# An antibody Fv against a Sphingomonadaceae phage tail assembly protein

The target was a phage tail assembly protein from Sphingomonadaceae, or possibly one domain of it: MTDATVTLDEPIVRGEQKISTLGLRRPKSGELRGLSMIDLVQLKVDAVHELLPRITVPPLIMAEVHDLSPADMFKLSTEIAGFFLPKESAASPNA

The starting binder was an antibody Fv with these heavy-chain and light-chain variable domains: VH: EVQLQESGPSLVKPSQTLSLTCSVTGDSISYYLWSWIRKFPGNKLEYMGYIYSDGSTYYHPSLKSRISITRDTSKNQYYLQLNSVTTEDTATYYCARNIDPYWGQGTSVTVSS VL: DIVLTQSPATLSVTPGDSVSLSCRASQSVSTSLHWYQQKSHESPRLLIKYASQSASGIPSRFSGSGSGTDFTLSINSVETEDFGMYFCQQSFYQLLTFGGGTKLEIK

Computed backbone of the complex, before any changes:
């Protein structure tokens, strides 16, 4: 189950399998332990790298995360930062 | 507080299936990454496999033909099955969460006729 | 498979000594290298994550360094409760692997 989907500019290759789209699951607060929420909101690469294996569908390994293109990293990072927006902001911008 | 507890037999005969249960309290197994690890005589540690938050699994290549990791989220438990055991499977078996890790106490399993 | 080679296999010291434990990876694991302590009859305890980050609640006398293939765990002024096994573990590749361990024992 995912809360966002990202289409990769450069698919991840696993042998003969290509992963062209990634699902992202909204993490529970316990899954953020050891990470700085400010770093994630500010798109810090190190924080995003540590989080991606925890929440991607299919789950990525760290070697694959390190090989992501800058554009794909940016896409994933901005989706992750969006998870920190309150739901009333997404559903009702006046709330 | 998060706690993990292994349970299952301490003695299994060769060629049988080893079945272990990890019972988790204080956390939901629908999040994080949950693993089975074993420690052989001689202090070697080996990850056997993991079950991810989406229920998918990864197995150690040398065990792939005889290992199964499953879960029951309603019971907050996950399971190890290791088929066709030999004396080389004698080890202490741990369940563990891999993110901000917690480990069970371990359960000693001897494979002997 | 990523092989992690720990040296020395055994390190005999007196409380108060400062020591360094080595872990070398067969190929680069970047900074995805972690250190665990396991005392007799206990489960492993995470000390250092991502090469140099202290885990929650770990005394400051433990520190880690390195990247790529060469990593070091340092214990400054060993205490009597520090004796036991130390393992490095990599999480860069899908198959997670441990080193063979270093036994820290009283001289």
């Amino acid at each position: 189950m995912t809360d966002a989907t990202v289409t990769l500019d450069e698919p991840i290759v696993r042998g003969e399998q290509k992963i062209s789209t990634l699902g992202l699951r909204r993490p529970k607060s316990g899954e953020l332990r050891g990470l700085s929420m400010i770093d994630l909101v500010q798109l810090k690469v190190d924080a995003v790298h540590e989080l991606l294996p925890r929440i991607t569908v299919p789950p990525l390994i760290m070697a694959e995360v390190h090989d992501l293109s800058p554009a794909d990293m940016f896409k994933l990072s901005t989706e992750i930062a969006g998870f920190f927006l309150p739901k009333e902001s997404a559903a009702s911008p006046n709330a | 507080e998060v706690q993990l507890q292994e349970s299952g037999p301490s003695l299994v005969k060769p060629s049988q299936t080893l079945s272990l249960t990890c019972s988790v309290t204080g956390d939901s197994i629908s999040y994080y990454l949950w693993s089975w690890i074993r420690k052989f005589p001689g202090n070697k540690l080996e990850y056997m496999g993991y079950i991810y938050s989406d229920g998918s699994t990864y197995y150690h290549p040398s065990l792939k033909s005889r290992i199964s990791i499953t879960r029951d989220t309603s019971k907050n438990q996950y399971y190890l099955q290791l088929n066709s055991v030999t004396t080389e499977d004698t080890a202490t078996y741990y369940c563990a969460r891999n993110i901000d890790p917690y480990w069970g106490q371990g359960t000693s399993v001897t494979v002997s006729s | 498979d990523i092989v992690l080679t720990q040296s020395p296999a055994t390190l005999s010291v007196t409380p108060g000594d400062s020591v360094s434990l080595s872990c070398r990876a067969s190929q680069s694991v970047s900074t995805s290298l972690h250190w665990y302590q396991q005392k007799s009859h206990e489960s492993p305890r995470l000390l250092i994550k991502y090469a140099s980050q202290s885990a929650s609640g770990i005394p400051s006398r433990f520190s880690g360094s390195g990247s790529g293939t060469d990593f070091t765990l340092s214990i400054n002024s060993v205490e009597t409760e520090d004796f036991g096994m130390y393992f490095c573990q990599q999480s860069f590749y899908q198959l997670l692997t441990f080193g063979g361990g270093t036994k820290l024992e009283i001289k």

The site on the target comprised helical residues G30, E31, E50, P53, R54, M62, A63 and H66, along with loop residues R25, K28, R33, G34, V57, P59 and I61. It thus offered both charged groups and nonpolar surface.

All structures and binding effects described here are computational predictions, not experimental results. Residues are numbered sequentially along each chain, without an antibody numbering scheme. Each variant was built from, and compared with, the parent sequence, meaning the best design up to that point.

## CDR-H1 and CDR-H2

The first variant was heavy-chain Y31D/D54S. The tyrosine had rested against target R25, K28 and E31, while the aspartate only grazed target V57 and P59. The modelled interaction became weaker, and the parent sequence was kept. No reliable binding pose emerged, so there were no new contacts to interpret, and the loss could not be assigned to either mutation.

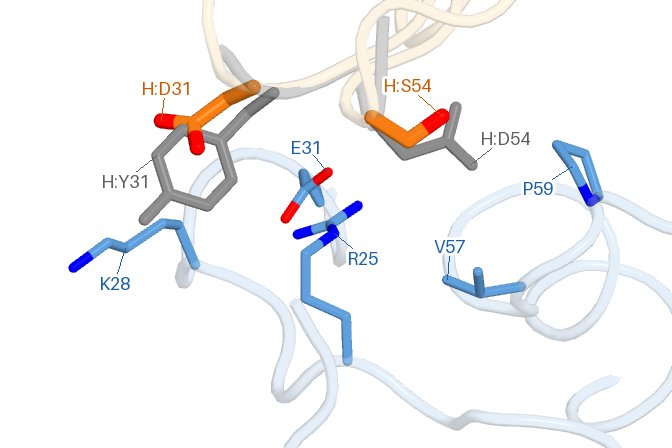
Heavy-chain Y31D/D54S laid onto the parent's pose near target R25, K28, E31, V57 and P59, with old side chains in gray, new ones in orange and target residues in blue. The close-ups each come from a single predicted structure, whose polar contacts are dashed; some don't hold up in repeat predictions, and the text doesn't count them.

Heavy-chain Y31E changed only the tyrosine lying against target R25, K28 and E31. This also weakened the modelled interaction and was dropped. The complex could not be placed with confidence. An acid might seem a natural partner for arginine and lysine, but this patch held a glutamate too, and the ring's packing probably mattered more than any available charge pairing.

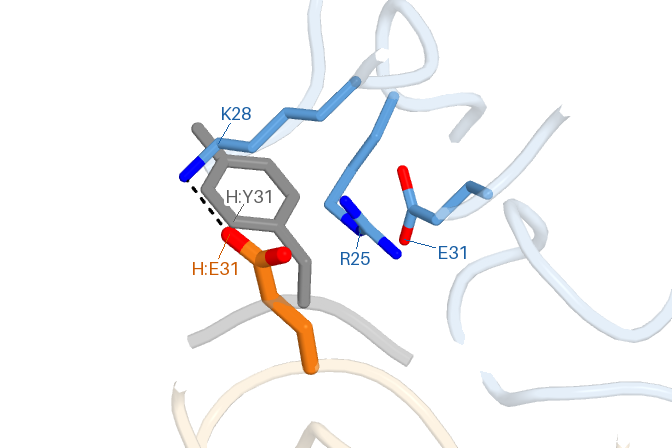
Heavy-chain Y31E beside target R25, K28 and E31.

## CDR-H3 and target R54

Heavy-chain I99Y replaced an isoleucine that lay against target R54. The modelled interaction grew much stronger, and this variant became the parent sequence. The tyrosine still leaned on R54, while elsewhere light-chain Y50 lost contact with target M62. Since no new partner appeared, the gain probably came from a better fit to the same one: an aromatic face can cover an arginine side chain and interact favorably with its positive charge.

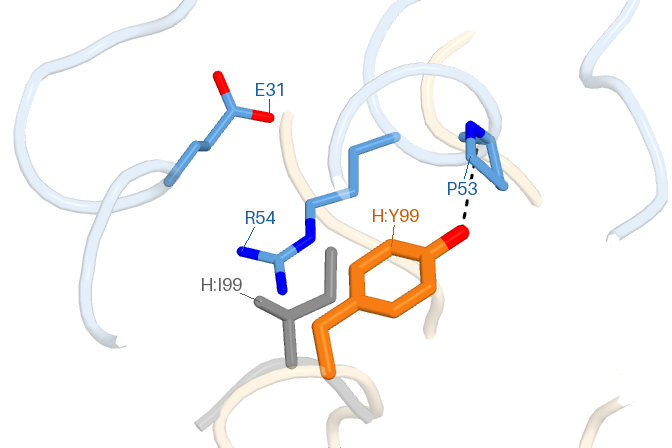
Heavy-chain I99Y with target E31, P53 and R54.

Heavy-chain Y99R then exchanged that ring on target R54 for an arginine. The result was a far weaker modelled interaction, so the tyrosine stayed. No dependable pose was found. Losing the ring while bringing a positive charge toward R54 was a plausible cause.

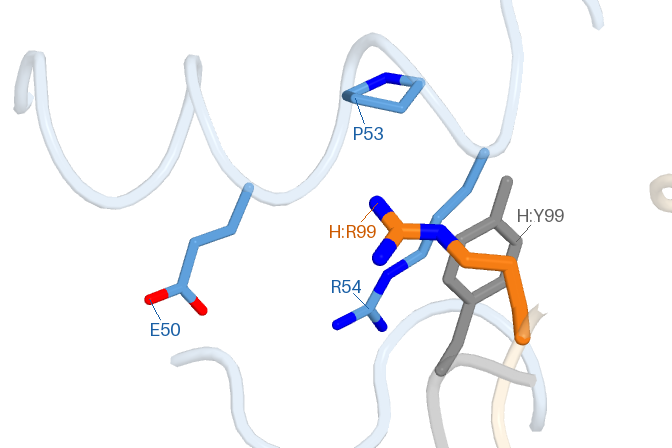
Heavy-chain Y99R near target E50, P53 and R54.

## Contacts around target K28, P59 and A63

The next variant paired heavy-chain Y31H with light-chain Y93M. The former tyrosine touched target R25, K28 and E31, and the latter touched target A63. Together the mutations weakened the modelled interaction sharply, and neither was retained. The binding geometry was uncertain, and with tyrosines removed from separate parts of the interface, the share of each remained unknown.

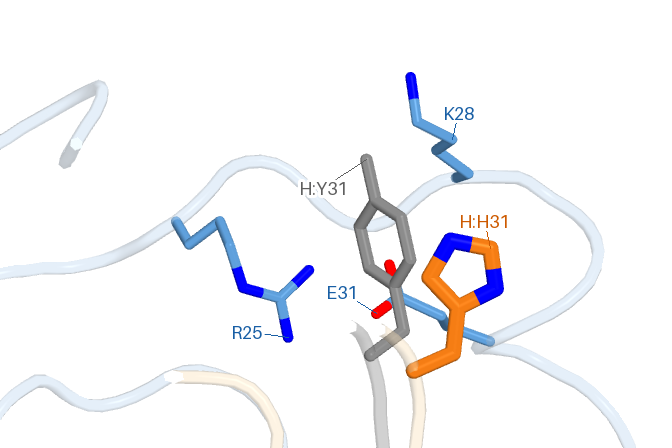
Heavy-chain Y31H, one mutation of the pair, beside target R25, K28 and E31.

Heavy-chain D54N converted the aspartate at the fringe of target V57 and P59 into its neutral amide. The modelled interaction was weaker, leaving the parent sequence in place. Asparagine made the same marginal contacts, so these did not explain the decline. The negative charge may have helped at a distance, given the basic residues in the site.

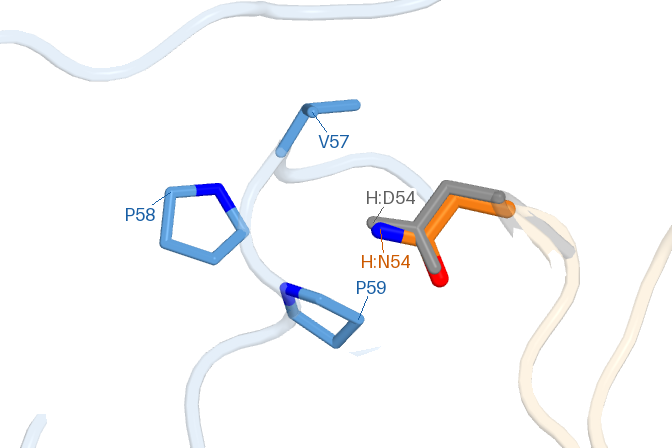
Heavy-chain D54N near target V57, P58 and P59.

Heavy-chain Y31W put a larger aromatic group where tyrosine met target R25, K28 and E31. It gave a weaker modelled interaction and was set aside. Tryptophan kept only the contact with K28. Aromatic character alone was evidently insufficient, and tyrosine's particular size and shape seemed to suit this patch.

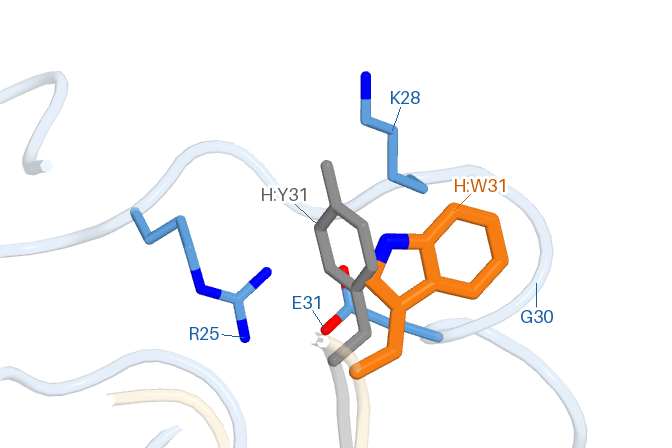
Heavy-chain Y31W with target R25, K28, G30 and E31.

## CDR-L3 and CDR-H3

Light-chain F92R altered a phenylalanine that nestled against target M62, A63 and H66 and formed a backbone-to-backbone hydrogen bond with A63. The modelled interaction weakened greatly, and the mutation was discarded. The variant had no trustworthy pose. A flexible, charged side chain was probably a poor substitute for a flat ring on this largely nonpolar surface.

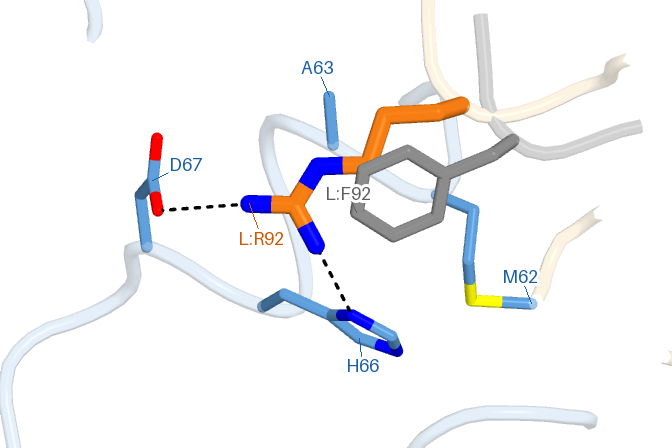
Light-chain F92R near target M62, A63, H66 and D67.

Light-chain F92N placed a small, neutral, polar residue at the same contact with target M62, A63 and H66. Again the modelled interaction was much weaker, and phenylalanine was kept. This pose was also unresolved. Since charged and neutral replacements both fared badly, the likely common cause was loss of the ring's packing, which may also have held the backbone in position for its hydrogen bond.

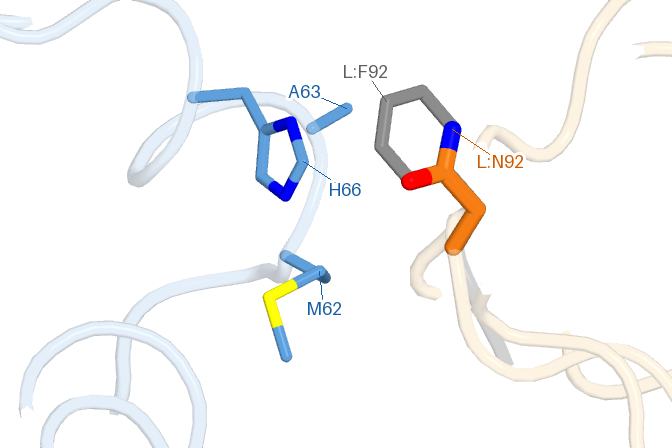
Light-chain F92N laid onto the parent's pose beside target M62, A63 and H66.

Heavy-chain Y99D was combined with light-chain Q94R, changing the tyrosine on target R54 and a glutamine resting on target I61. A much weaker modelled interaction followed, and the parent sequence stood. No convincing pose showed whether the aspartate could pair with R54. Removal of the heavy-chain ring was a reasonable suspect, but the light-chain arginine could also have been responsible.

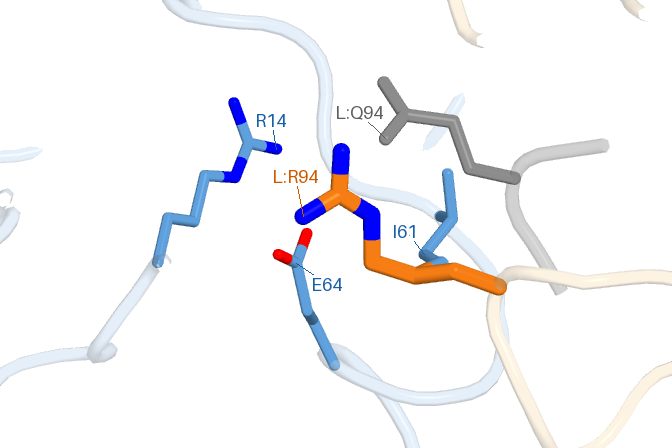
Light-chain Q94R, one mutation of the pair, near target R14, I61 and E64.

## CDR-L2 and CDR-H2

Light-chain Y50N shortened a side chain that by now packed only against target E50. The modelled interaction strengthened, and the mutation joined heavy-chain I99Y in a new parent sequence. Asparagine formed a hydrogen bond with E50, although heavy-chain Y31 lost its contact with target R25. An amide can donate a hydrogen bond to a carboxylate, which probably suited this acidic spot better than a ring pressed against it.

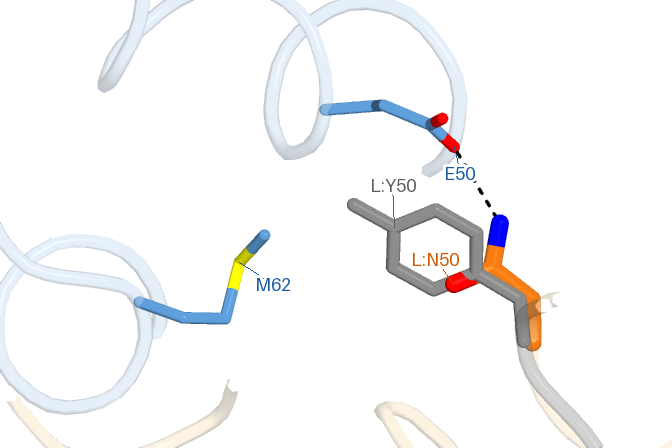
Light-chain Y50N with target E50 and M62.

Heavy-chain S53A removed a hydroxyl group. This serine had hydrogen-bonded to target R25 in the starting design, but in the current parent it merely brushed target R25 and R54. The modelled interaction was essentially unchanged, and serine was retained. Alanine remained in faint contact with R25, suggesting that the hydroxyl was contributing little by this stage.

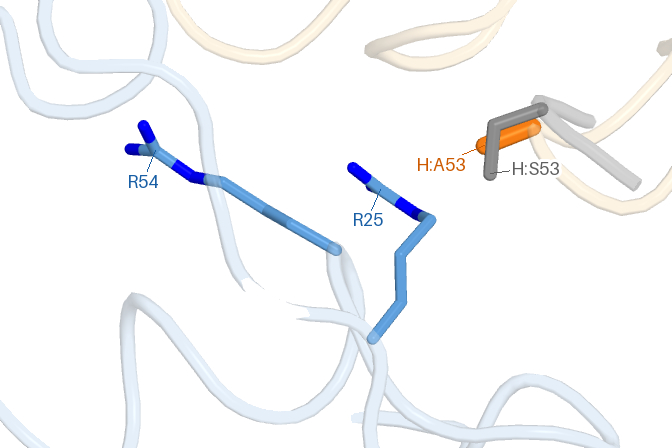
Heavy-chain S53A near target R25 and R54.

## Contacts at target K28 and I61

Heavy-chain Y31E and light-chain Q94R were next tried together. In this parent, the tyrosine touched target K28 and E31, and the glutamine touched target I61. The modelled interaction came out far weaker, so neither mutation was carried forward. The pose shifted, and the new glutamate packed only on K28. The new arginine still reached I61 but sat close to target R14, another positive charge. Lost packing and repulsion could both have contributed.

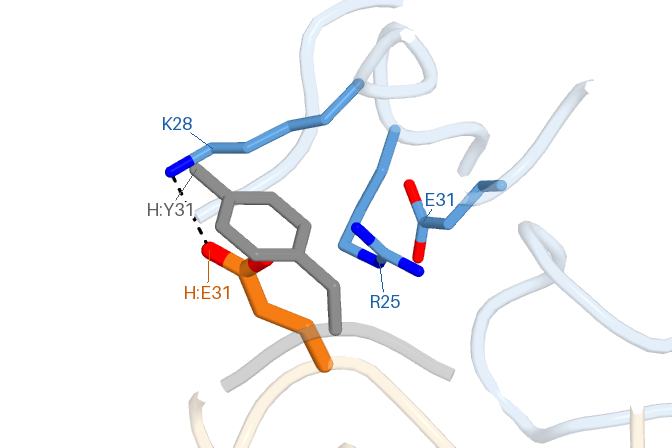
Heavy-chain Y31E, one mutation of the pair, beside target R25, K28 and E31.

Light-chain Q94I offered target I61 a hydrophobic neighbor in place of the glutamine resting on it. This weakened the modelled interaction substantially, and the parent sequence was unchanged. Isoleucine still packed against I61, so the contacts left the loss unexplained. A nonpolar partner on the target was no guarantee that a nonpolar replacement would help.

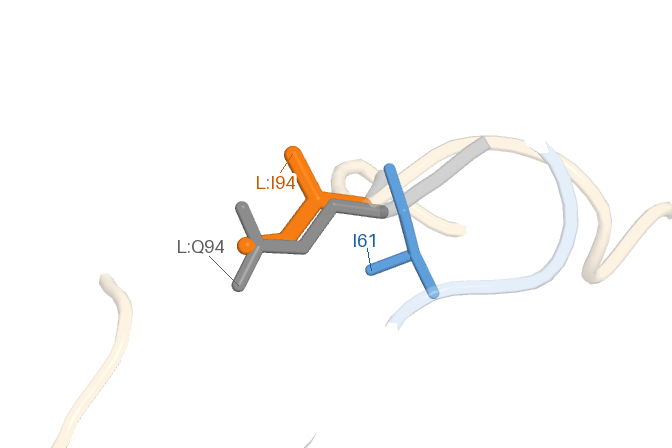
Light-chain Q94I beside target I61.

## The heavy-chain loops at target G30 to G34

Heavy-chain Y32W/D100Y changed residues in CDR-H1 and CDR-H3. The tyrosine had hydrogen-bonded to the backbone of target G30 and E31, packed on E31, and made a further hydrogen bond to E31 through its own backbone. The aspartate, originally in a salt bridge with target R33, now scarcely reached it.

The modelled interaction became stronger, and both mutations were adopted. Heavy-chain W32 gave up the hydrogen bonds but spread across target G30, E31, R33 and R54. Heavy-chain Y100 lay against target R33 and G34, and heavy-chain Y99 gained contact with target P53. Broad rings probably suited this surface because glycines allow close approach and arginines offer flat groups to stack against. Neither mutation was tested alone, so the gain belonged to the pair.

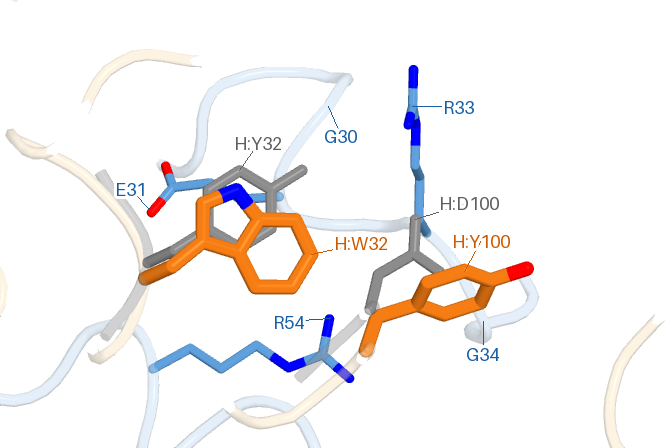
Heavy-chain Y32W/D100Y with target G30, E31, R33, G34 and R54.

## The resulting design and what the target favors

The best design overall carried heavy-chain Y32W/I99Y/D100Y and light-chain Y50N: VH: EVQLQESGPSLVKPSQTLSLTCSVTGDSISYWLWSWIRKFPGNKLEYMGYIYSDGSTYYHPSLKSRISITRDTSKNQYYLQLNSVTTEDTATYYCARNYYPYWGQGTSVTVSS VL: DIVLTQSPATLSVTPGDSVSLSCRASQSVSTSLHWYQQKSHESPRLLIKNASQSASGIPSRFSGSGSGTDFTLSINSVETEDFGMYFCQQSFYQLLTFGGGTKLEIK

Its modelled interaction was far stronger than that of the starting design, and its interface was predicted with confidence. In this complex, heavy-chain Y99 also hydrogen-bonded to the backbone of target P53.

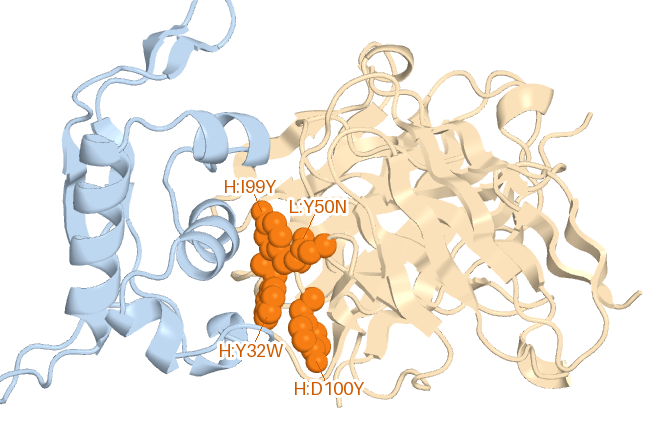
The whole final complex, with the target in pale blue, the binder in pale orange and side chains that differ from the start as orange spheres.

The predictions favored aromatic packing over much of this site, including its basic residues. The clearest case was tyrosine at heavy-chain position 99, against target P53 and R54. Heavy-chain W32 and Y100, as a pair, extended that coverage over target G30, E31, R33 and G34, while heavy-chain position 31 preferred tyrosine to every replacement tried.

On the light chain, the predictions favored phenylalanine at position 92 against target M62, A63 and H66, asparagine at position 50 to hydrogen-bond with target E50, and the original glutamine at position 94 beside target I61. Heavy-chain Y52 on target P59 and light-chain Y93 on target A63 persisted, but neither was changed in isolation. At the edge, heavy-chain position 53 tolerated alanine, whereas position 54 did better with aspartate than asparagine.

The main thing the predictions argued against was trading a ring for a charge at heavy-chain positions 31 and 99 or light-chain position 92, even where the charge looked complementary. They also disfavored extra bulk at heavy-chain position 31, a small polar residue at light-chain position 92 and isoleucine at light-chain position 94. Arginine at that last position, seen only in combinations, risked repulsion from target R14.